# Side-chain substitutions in a minibinder against a Pseudomonas DUF7693 protein

The target is a DUF7693 domain-containing protein from Pseudomonas.

Target sequence: MSQPLTAREVCQRLRDAALGVVTLRRIGEPTETGHVSVEIGGWRLVLDFEDQRLHQCEHCQCQTGREGSLADWQNYGTDPVSLLSTWELAQIERLLIES

Starting binder sequence: SPSISRSTAIEPIRSLRQWLAEEAEKNGKLDARIVEEAMSVARLVAARVSEDIVEFFIRELEKAGLEYDELEEYSPEEVQKHIDVLEKLEEKLQ

Here is the predicted structure of the unmutated complex.
């Protein structure tokens, strides 16, 4: 069984996008619930992005198929988005608006 | 973490400096956490470039007297000192 992605691993991928080290690309249209799918350097993420604000990462799958979900991360009292600095969060939000 | 080139590091450092300046202009005094987070990001970017770049950054912080601050808020003057160090880092990366 592959090990789940940790919140810190997903945060690091978001951080790399904020720094411009890997490309963030939107996949398709937002759902009616406001979830946006993105690809970040081959990783697929489902983001809760509403009113130009990034609230949560609902799900992430890396290139090798390891997965993480918000419900699992919250069992440990954390989530990938809460680990971002204010500047990093602002950069991700900008990328999502411009994408 | 994979290393990055100096040219790759310039843009995030410039963006961070400009963002911090904008936050200071909007708010005057800034929560120390906001400033310290920004400097932490800059340090991580420098470390991904090379040891020489992170050592330069740390020395500039020491020269400016900024390394061990315990304030809850930074005055505009104190924020400007941090911005100046980011400018030096940006110049070093060119």

All structures and binding effects described here are computed predictions, not measurements.

Design 1. The starting binder, the first baseline, takes two substitutions: Pro12 to Ala and Ile53 to Phe. Pro12, in the first helix, rests against target Leu19, while Ile53, in the third, makes no lasting target contact. Put simply, the pair is predicted to make the binder hold the target more tightly, and both enter the baseline. Ala12 only grazes target Leu19 and Trp87, Phe53 stays out of contact, and binder Val41 and Val45 loosen against target Glu88 and Leu19, respectively. These contacts do not explain the gain. Alanine may suit the helix better than proline, but neither substitution can be credited alone.

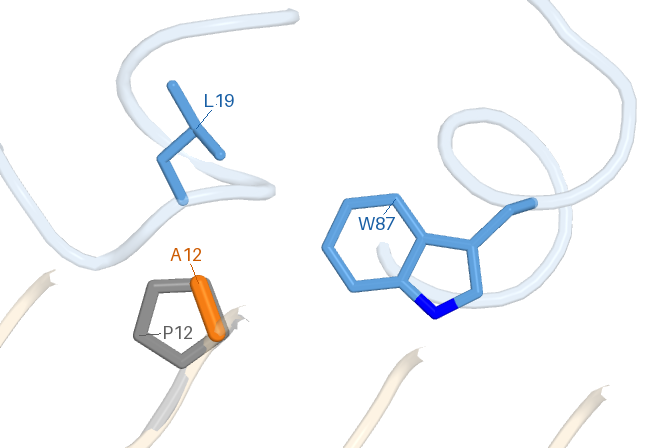
Pro12 to Ala beside target Leu19 and Trp87, with the old side chain in gray, the new one in orange and target residues in blue. Throughout, dashed lines are the polar contacts of just the one model drawn; the text goes by what most predictions agree on, which may be fewer bonds.

Design 2. The binder's first helix receives Ala12 to Gln and Leu16 to Glu. Ala12 lightly touches target Leu19 and Trp87, and Leu16 lies against that same tryptophan. In the prediction, this design falls far below the baseline and is set aside. No reliable bound arrangement emerges. Two polar side chains facing a hydrophobic patch are a plausible cause, though their separate effects are unknown.

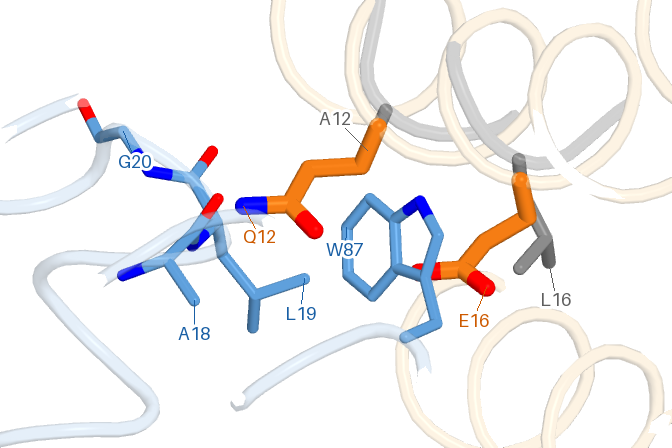
Ala12 to Gln and Leu16 to Glu, overlaid on the baseline pose, with target Leu19 and Trp87.

Design 3. Binder Ala12, at the edge of target Leu19 and Trp87, is replaced on its own: Ala12 to Lys. The change sharply decreases predicted affinity, and alanine stays. The binder can no longer be placed on the target with confidence. A long, charged side chain probably fits poorly beside these two nonpolar residues, where it would have to give up some of its surrounding water.

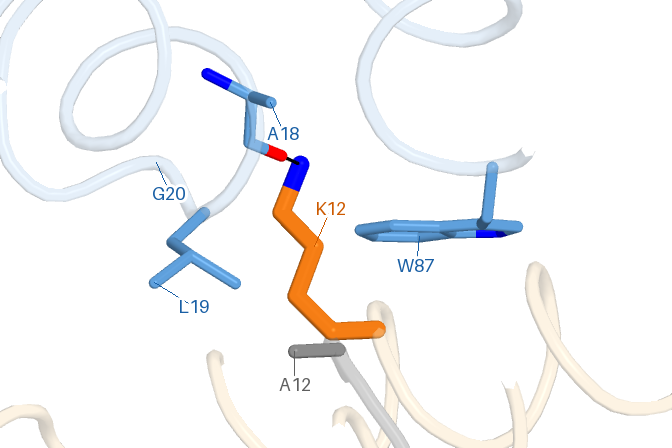
Ala12 to Lys, with target Ala18, Leu19, Gly20 and Trp87.

Design 4. The substitution is Val45 to Asn, in the binder's second helix, where the valine just brushes target Leu19. Adding it should make binding weaker, so the baseline is unchanged. Asn45 actually sits more closely against Leu19 than the valine does. The likely difficulty is chemical: an amide needs hydrogen-bonding partners, and a leucine side chain offers none.

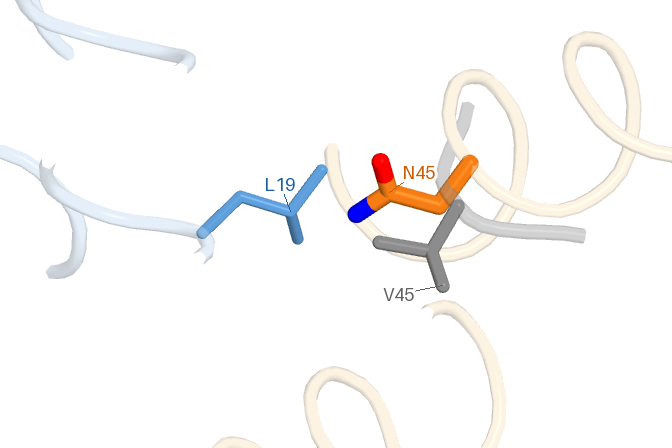
Val45 to Asn, next to target Leu19.

Design 5. Four binder substitutions come together: Ile4 to Phe, Thr8 to Asn, Ala12 to Ser and Glu37 to Tyr. Ile4 grazes target Val21, Thr8 grazes Leu19 and Gly20, and Ala12 grazes Leu19 and Trp87. Glu37 leans on target Ser85 and hydrogen-bonds to Thr86, including its backbone. This variant is predicted to be a much weaker binder than the baseline and is dropped. Its position on the target is uncertain. Losing the glutamate's hydrogen bonds could be responsible, but any of the four changes may contribute.

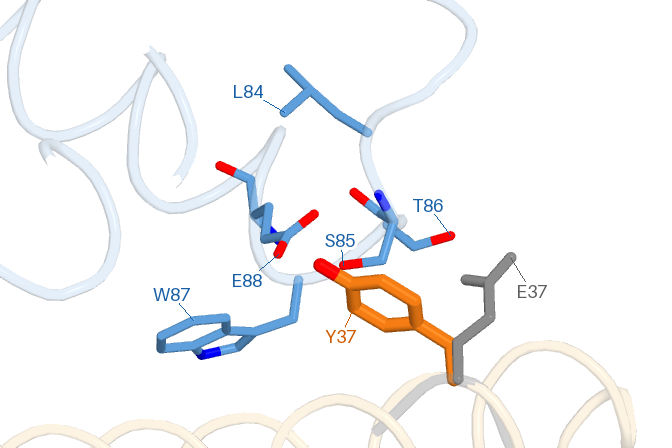
Glu37 to Tyr, overlaid on the baseline pose, with target Ser85, Thr86 and neighbouring residues.

Design 6. Binder Leu16, which lies against target Trp87, is exchanged for its isomer: Leu16 to Ile. The predicted effect on binding is a large improvement, and Ile16 joins the baseline. The new residue meets the same tryptophan, and binder Val41 regains its contact with target Glu88. Isoleucine is similarly hydrophobic but branches closer to the backbone, so the gain probably comes from shape, perhaps a better seating of both helices around the ring.

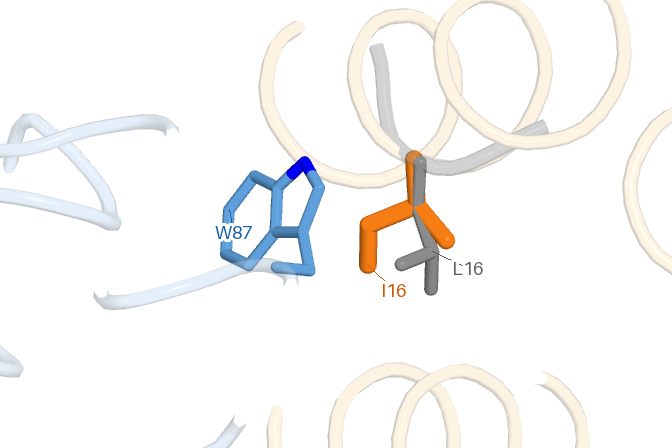
Leu16 to Ile, beside target Trp87.

Design 7. The substitution Arg48 to Phe falls in the binder's second helix, where the arginine forms a salt bridge with target Asp16. In short, the binder is expected to hold the target far less tightly, and the arginine is kept. Phe48 settles against target Leu19, but the salt bridge is gone and binder Val41 parts from target Glu88. The new hydrophobic contact apparently cannot replace a matched pair of charges.

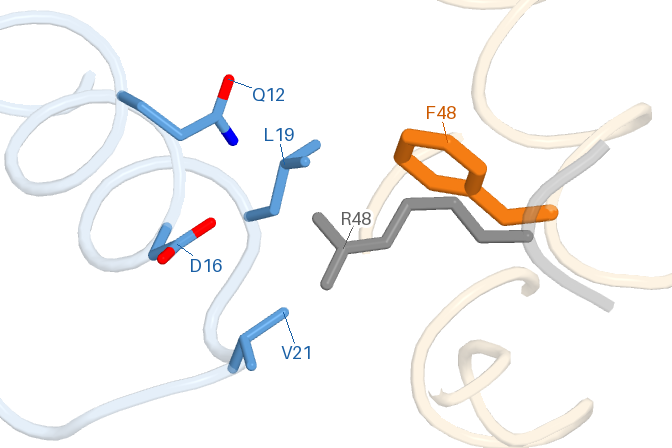
Arg48 to Phe, with target Gln12, Asp16, Leu19 and Val21.

Design 8. A charge is reversed in the binder's fourth helix by Glu91 to Lys. The glutamate has no regular partner on the target. This design roughly matches the baseline in the prediction and is not adopted. Lys91 finds no partner either, which suggests that charge matters little at a position away from the interface.

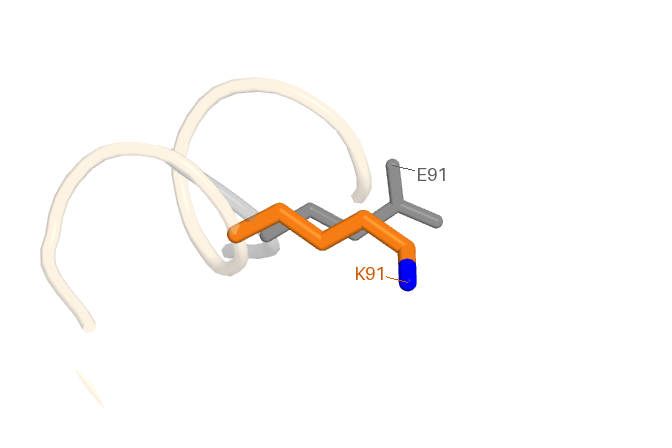
Glu91 to Lys in the binder, with no target residue near enough to be drawn.

Design 9. Binder Val41, in the second helix, sits against target Trp87 and Glu88, and the substitution is Val41 to Tyr. The change greatly lowers computed affinity, so valine remains. No dependable complex is obtained. Tyrosine is much larger than valine, and its ring may simply lack room between the helix and the target surface.

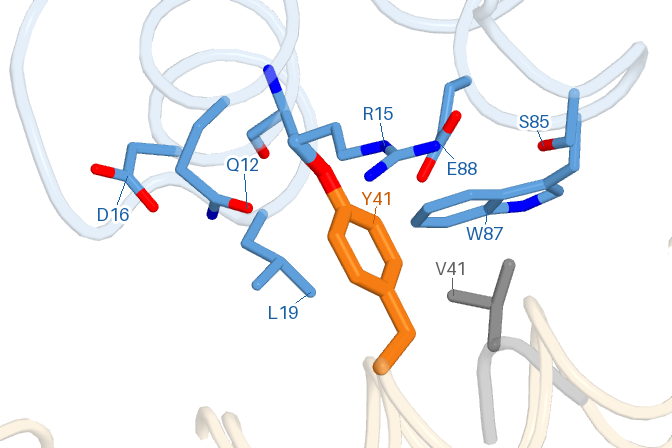
Val41 to Tyr, with target residues including Leu19, Trp87 and Glu88.

Design 10. Two tyrosines enter the binder's first helix, through Thr8 to Tyr and Trp19 to Tyr. Thr8 lightly touches target Leu19, Gly20 and Val21, while Trp19 covers target Thr86, Trp87 and Ala90. Together they should make binding far weaker, and neither is kept. The bound pose becomes uncertain. Tyrosine may be too bulky at position 8, too small to replace the double ring at position 19, or both.

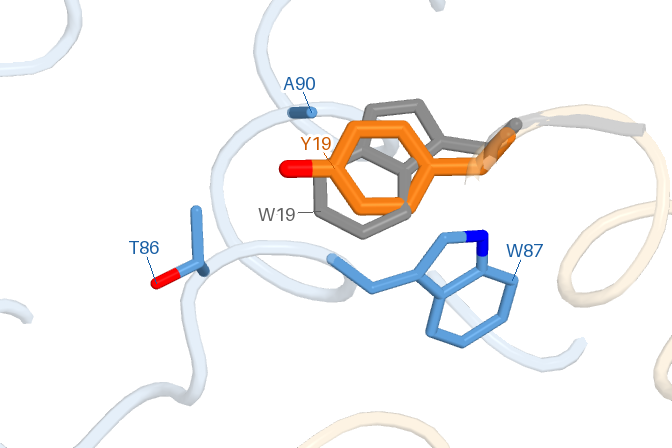
Trp19 to Tyr, overlaid on the baseline pose, with target Thr86, Trp87 and Ala90.

Design 11. Binder Glu37 contacts target Ser85 and hydrogen-bonds to Thr86, and here it changes alone: Glu37 to His. The variant is predicted to bind much more weakly than the baseline, which stands. It has no well-defined placement on the target. A carboxylate can accept hydrogen bonds from a backbone amide and a hydroxyl at once, and histidine probably cannot reproduce that geometry or charge.

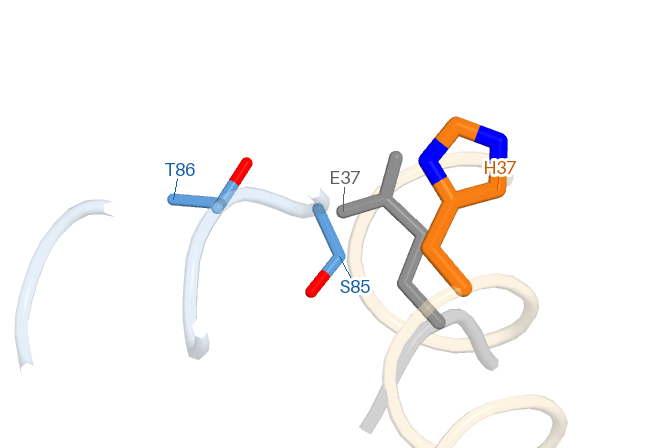
Glu37 to His, beside target Ser85 and Thr86.

Design 12. The substitution Ile16 to Arg replaces the binder side chain that rests on target Trp87. Its computed effect is to reduce binding severely, and isoleucine is retained. No trustworthy pose is found. Although arginine can stack on aromatic rings, this site seems to need a compact hydrocarbon, a reading that also fits the loss in design 2, where glutamate occupies it.

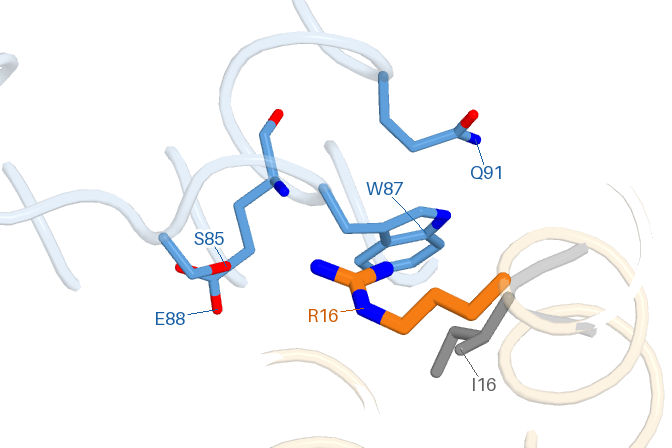
Ile16 to Arg, overlaid on the baseline pose, with target Ser85, Trp87, Glu88 and Gln91.

Design 13. Binder Trp19, which spans target Thr86, Trp87 and Ala90, undergoes Trp19 to Val. Put plainly, the binder is predicted to grip the target far less tightly, and tryptophan stays. The complex cannot be modelled with confidence. Valine is hydrophobic but offers little surface, so the breadth of the indole ring is probably what this stretch of target helix requires.

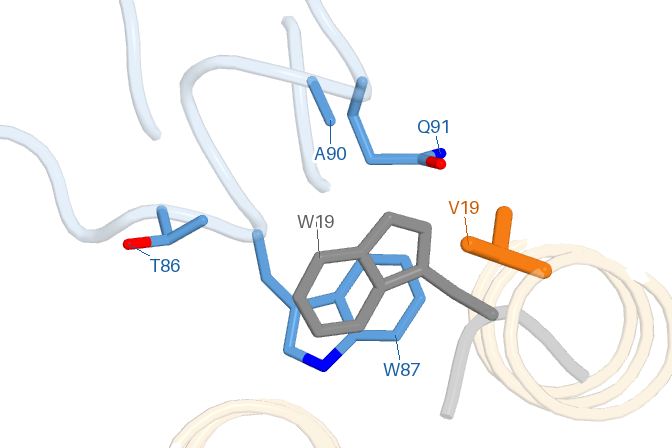
Trp19 to Val, with target Thr86, Trp87, Ala90 and Gln91.

Design 14. The binder takes Trp19 to Thr and Glu37 to Ser. Both original residues meet target Thr86, the tryptophan by lying over it and the glutamate by hydrogen bonding. The design underperforms the baseline by a wide predicted margin and is discarded. No convincing bound arrangement remains. Both replacements are likely too short to reach the original partners, although the loss cannot be divided between them.

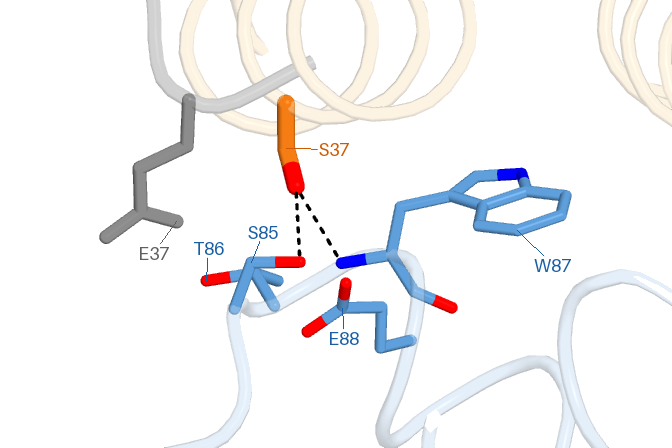
Glu37 to Ser, with target Ser85, Thr86, Trp87 and Glu88.

Design 15. Ala12 to Trp is paired with Val41 to Asn. Binder Ala12 skims target Leu19 and Trp87, and binder Val41 presses on Trp87 and Glu88. The pair strongly decreases predicted affinity and is not carried forward. The binder's placement is again in doubt. Crowding at position 12 and a buried polar amide at position 41 are both possible causes.

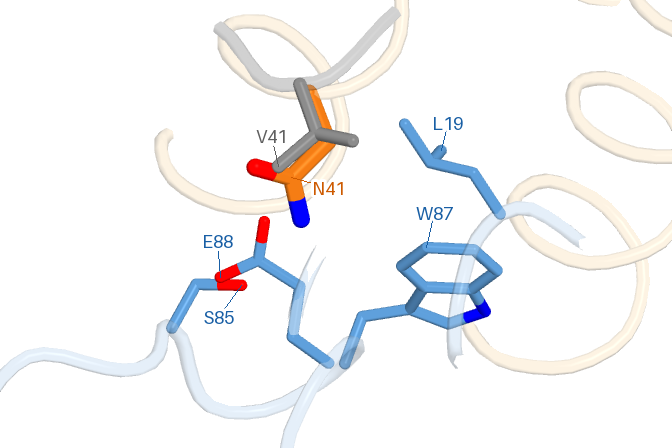
Val41 to Asn, overlaid on the baseline pose, with target Leu19, Ser85, Trp87 and Glu88.

Design 16. The substitution Pro76 to Val lies in the binder's fourth helix, where the proline makes no sustained contact with the target. Adding it should make binding tighter, and Val76 enters the baseline. The valine does not engage the target either. Elsewhere, binder Ile34 comes to rest on target Thr86, while binder Ser15 loses a hydrogen bond to target Gln91. The effect appears indirect, perhaps a small shift in helix packing, and the contacts do not settle its cause.

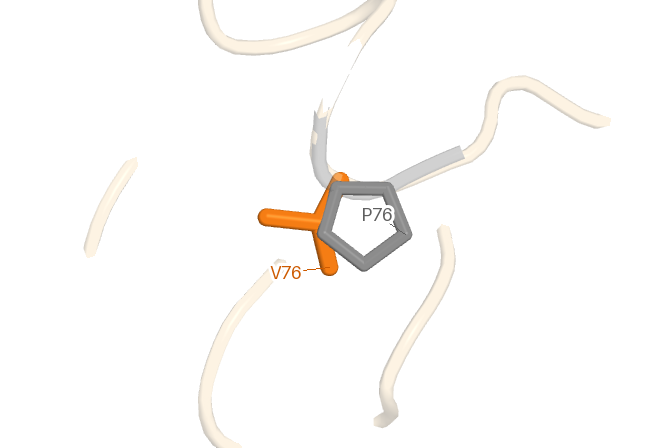
Pro76 to Val in the binder, with no target residue near enough to be drawn.

Design 17. The binder receives Ser15 to Leu, Asp31 to Pro, Ile34 to Val and Val45 to Ala. Ser15 grazes target Trp87 and Gln91, Asp31 has no lasting target contact, Ile34 rests on target Thr86, and Val45 now lies against target Leu19. The variant is a stronger predicted binder than the baseline, and all four substitutions are kept. Leu15, Pro31 and Val34 behave much like their predecessors. Ala45 only brushes Leu19, while binder Ala12 now sits firmly against it. Trimming side chains may let the first helix settle closer, but no single substitution is isolated.

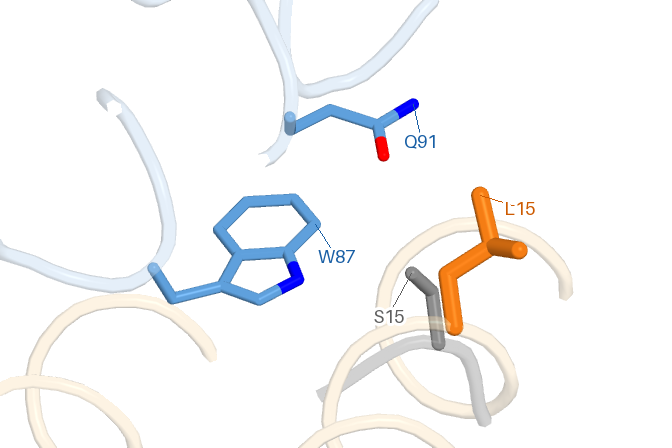
Ser15 to Leu, beside target Trp87 and Gln91.

Design 18. Leu15 to Arg is combined with Arg48 to Phe. Binder Leu15 lightly touches target Trp87 and Gln91, and binder Arg48 pairs with target Asp16. The predicted result is a large reduction in binding, and the baseline holds. Arg15 lies against target Arg94, bringing like charges together, and Phe48 only skims target Leu19. Binder Ala12 also loosens from Leu19, and binder Glu37 loses one hydrogen bond to target Thr86. Repulsion may contribute, but Arg48 to Phe alone causes a large loss in design 7.

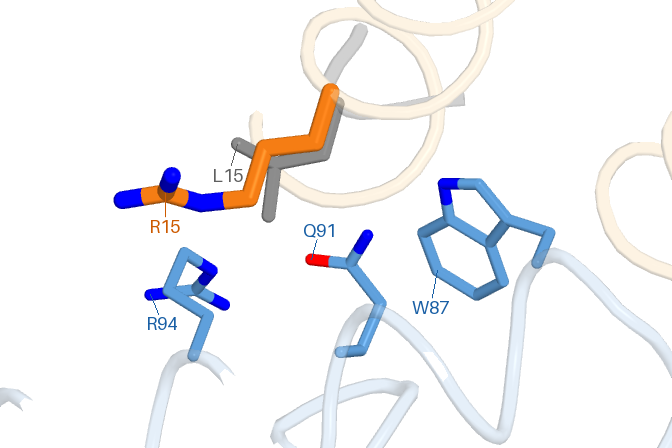
Leu15 to Arg, with target Trp87, Gln91 and Arg94.

Design 19. The binder substitutions are Ile4 to Pro, Ala12 to Val, Leu15 to Phe and Val41 to Thr. Ile4 rests on target Val21, Ala12 on Leu19, and Val41 on Trp87 and Glu88, while Leu15 grazes Trp87 and Gln91. The binder is expected to hold the target much less tightly, and the set is rejected. No reliable pose results. Extra bulk at position 12 or a hydroxyl at position 41 could disturb close nonpolar packing, though the four effects cannot be separated.

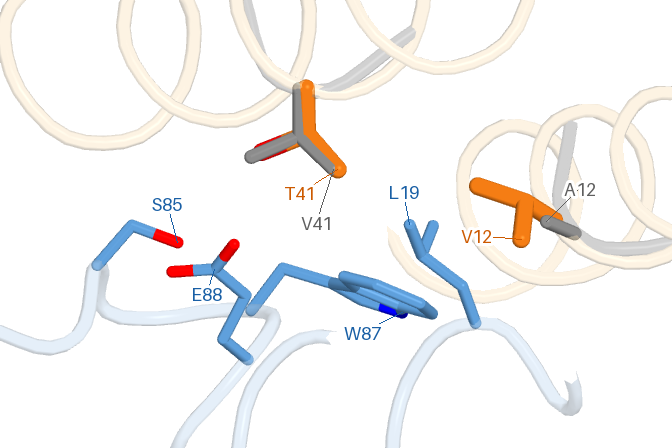
Val41 to Thr and Ala12 to Val, overlaid on the baseline pose, with target Leu19, Ser85, Trp87 and Glu88.

The best binder overall is design 17, which has a confidently modelled interface and is predicted to bind far better than the start. It carries Pro12 to Ala, Ser15 to Leu, Leu16 to Ile, Asp31 to Pro, Ile34 to Val, Val45 to Ala, Ile53 to Phe and Pro76 to Val.

Final binder sequence: SPSISRSTAIEAIRLIRQWLAEEAEKNGKLPARVVEEAMSVARLAAARVSEDFVEFFIRELEKAGLEYDELEEYSVEEVQKHIDVLEKLEEKLQ

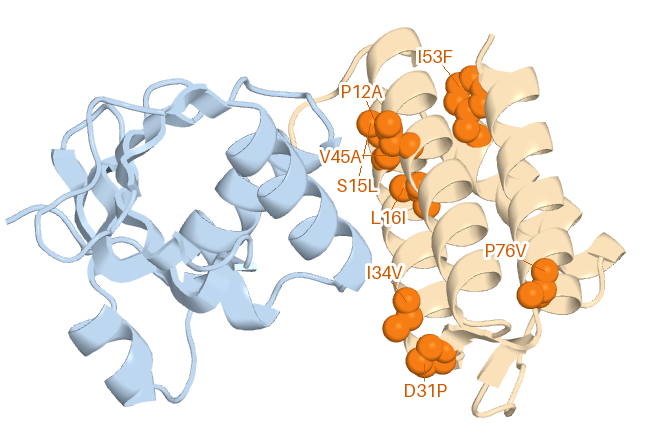
The whole final complex, with the target in pale blue, the binder in pale orange and the side chains that differ from the start as orange spheres.

For this target, the predictions favor closely fitted nonpolar side chains around its Trp87. On the binder, that means isoleucine at position 16, compact valine at 41 and a broad tryptophan at 19, which also covers target Thr86 and Ala90. Beside target Leu19, they favor alanine at binder position 12 and a small nonpolar residue at 45. Binder Ile4 and Thr8 on target Val21, and binder Val34 on target Thr86, complete the surface, although none is tested alone.

The predictions also favor keeping two polar anchors: binder Glu37, hydrogen-bonded to target Thr86, and binder Arg48, paired with target Asp16. They argue against replacing either anchor, shrinking binder Trp19, adding charge at binder positions 12 or 16, or placing a large ring at 41 or an amide at 45. A positive charge near target Arg94 is suspect, on weaker evidence.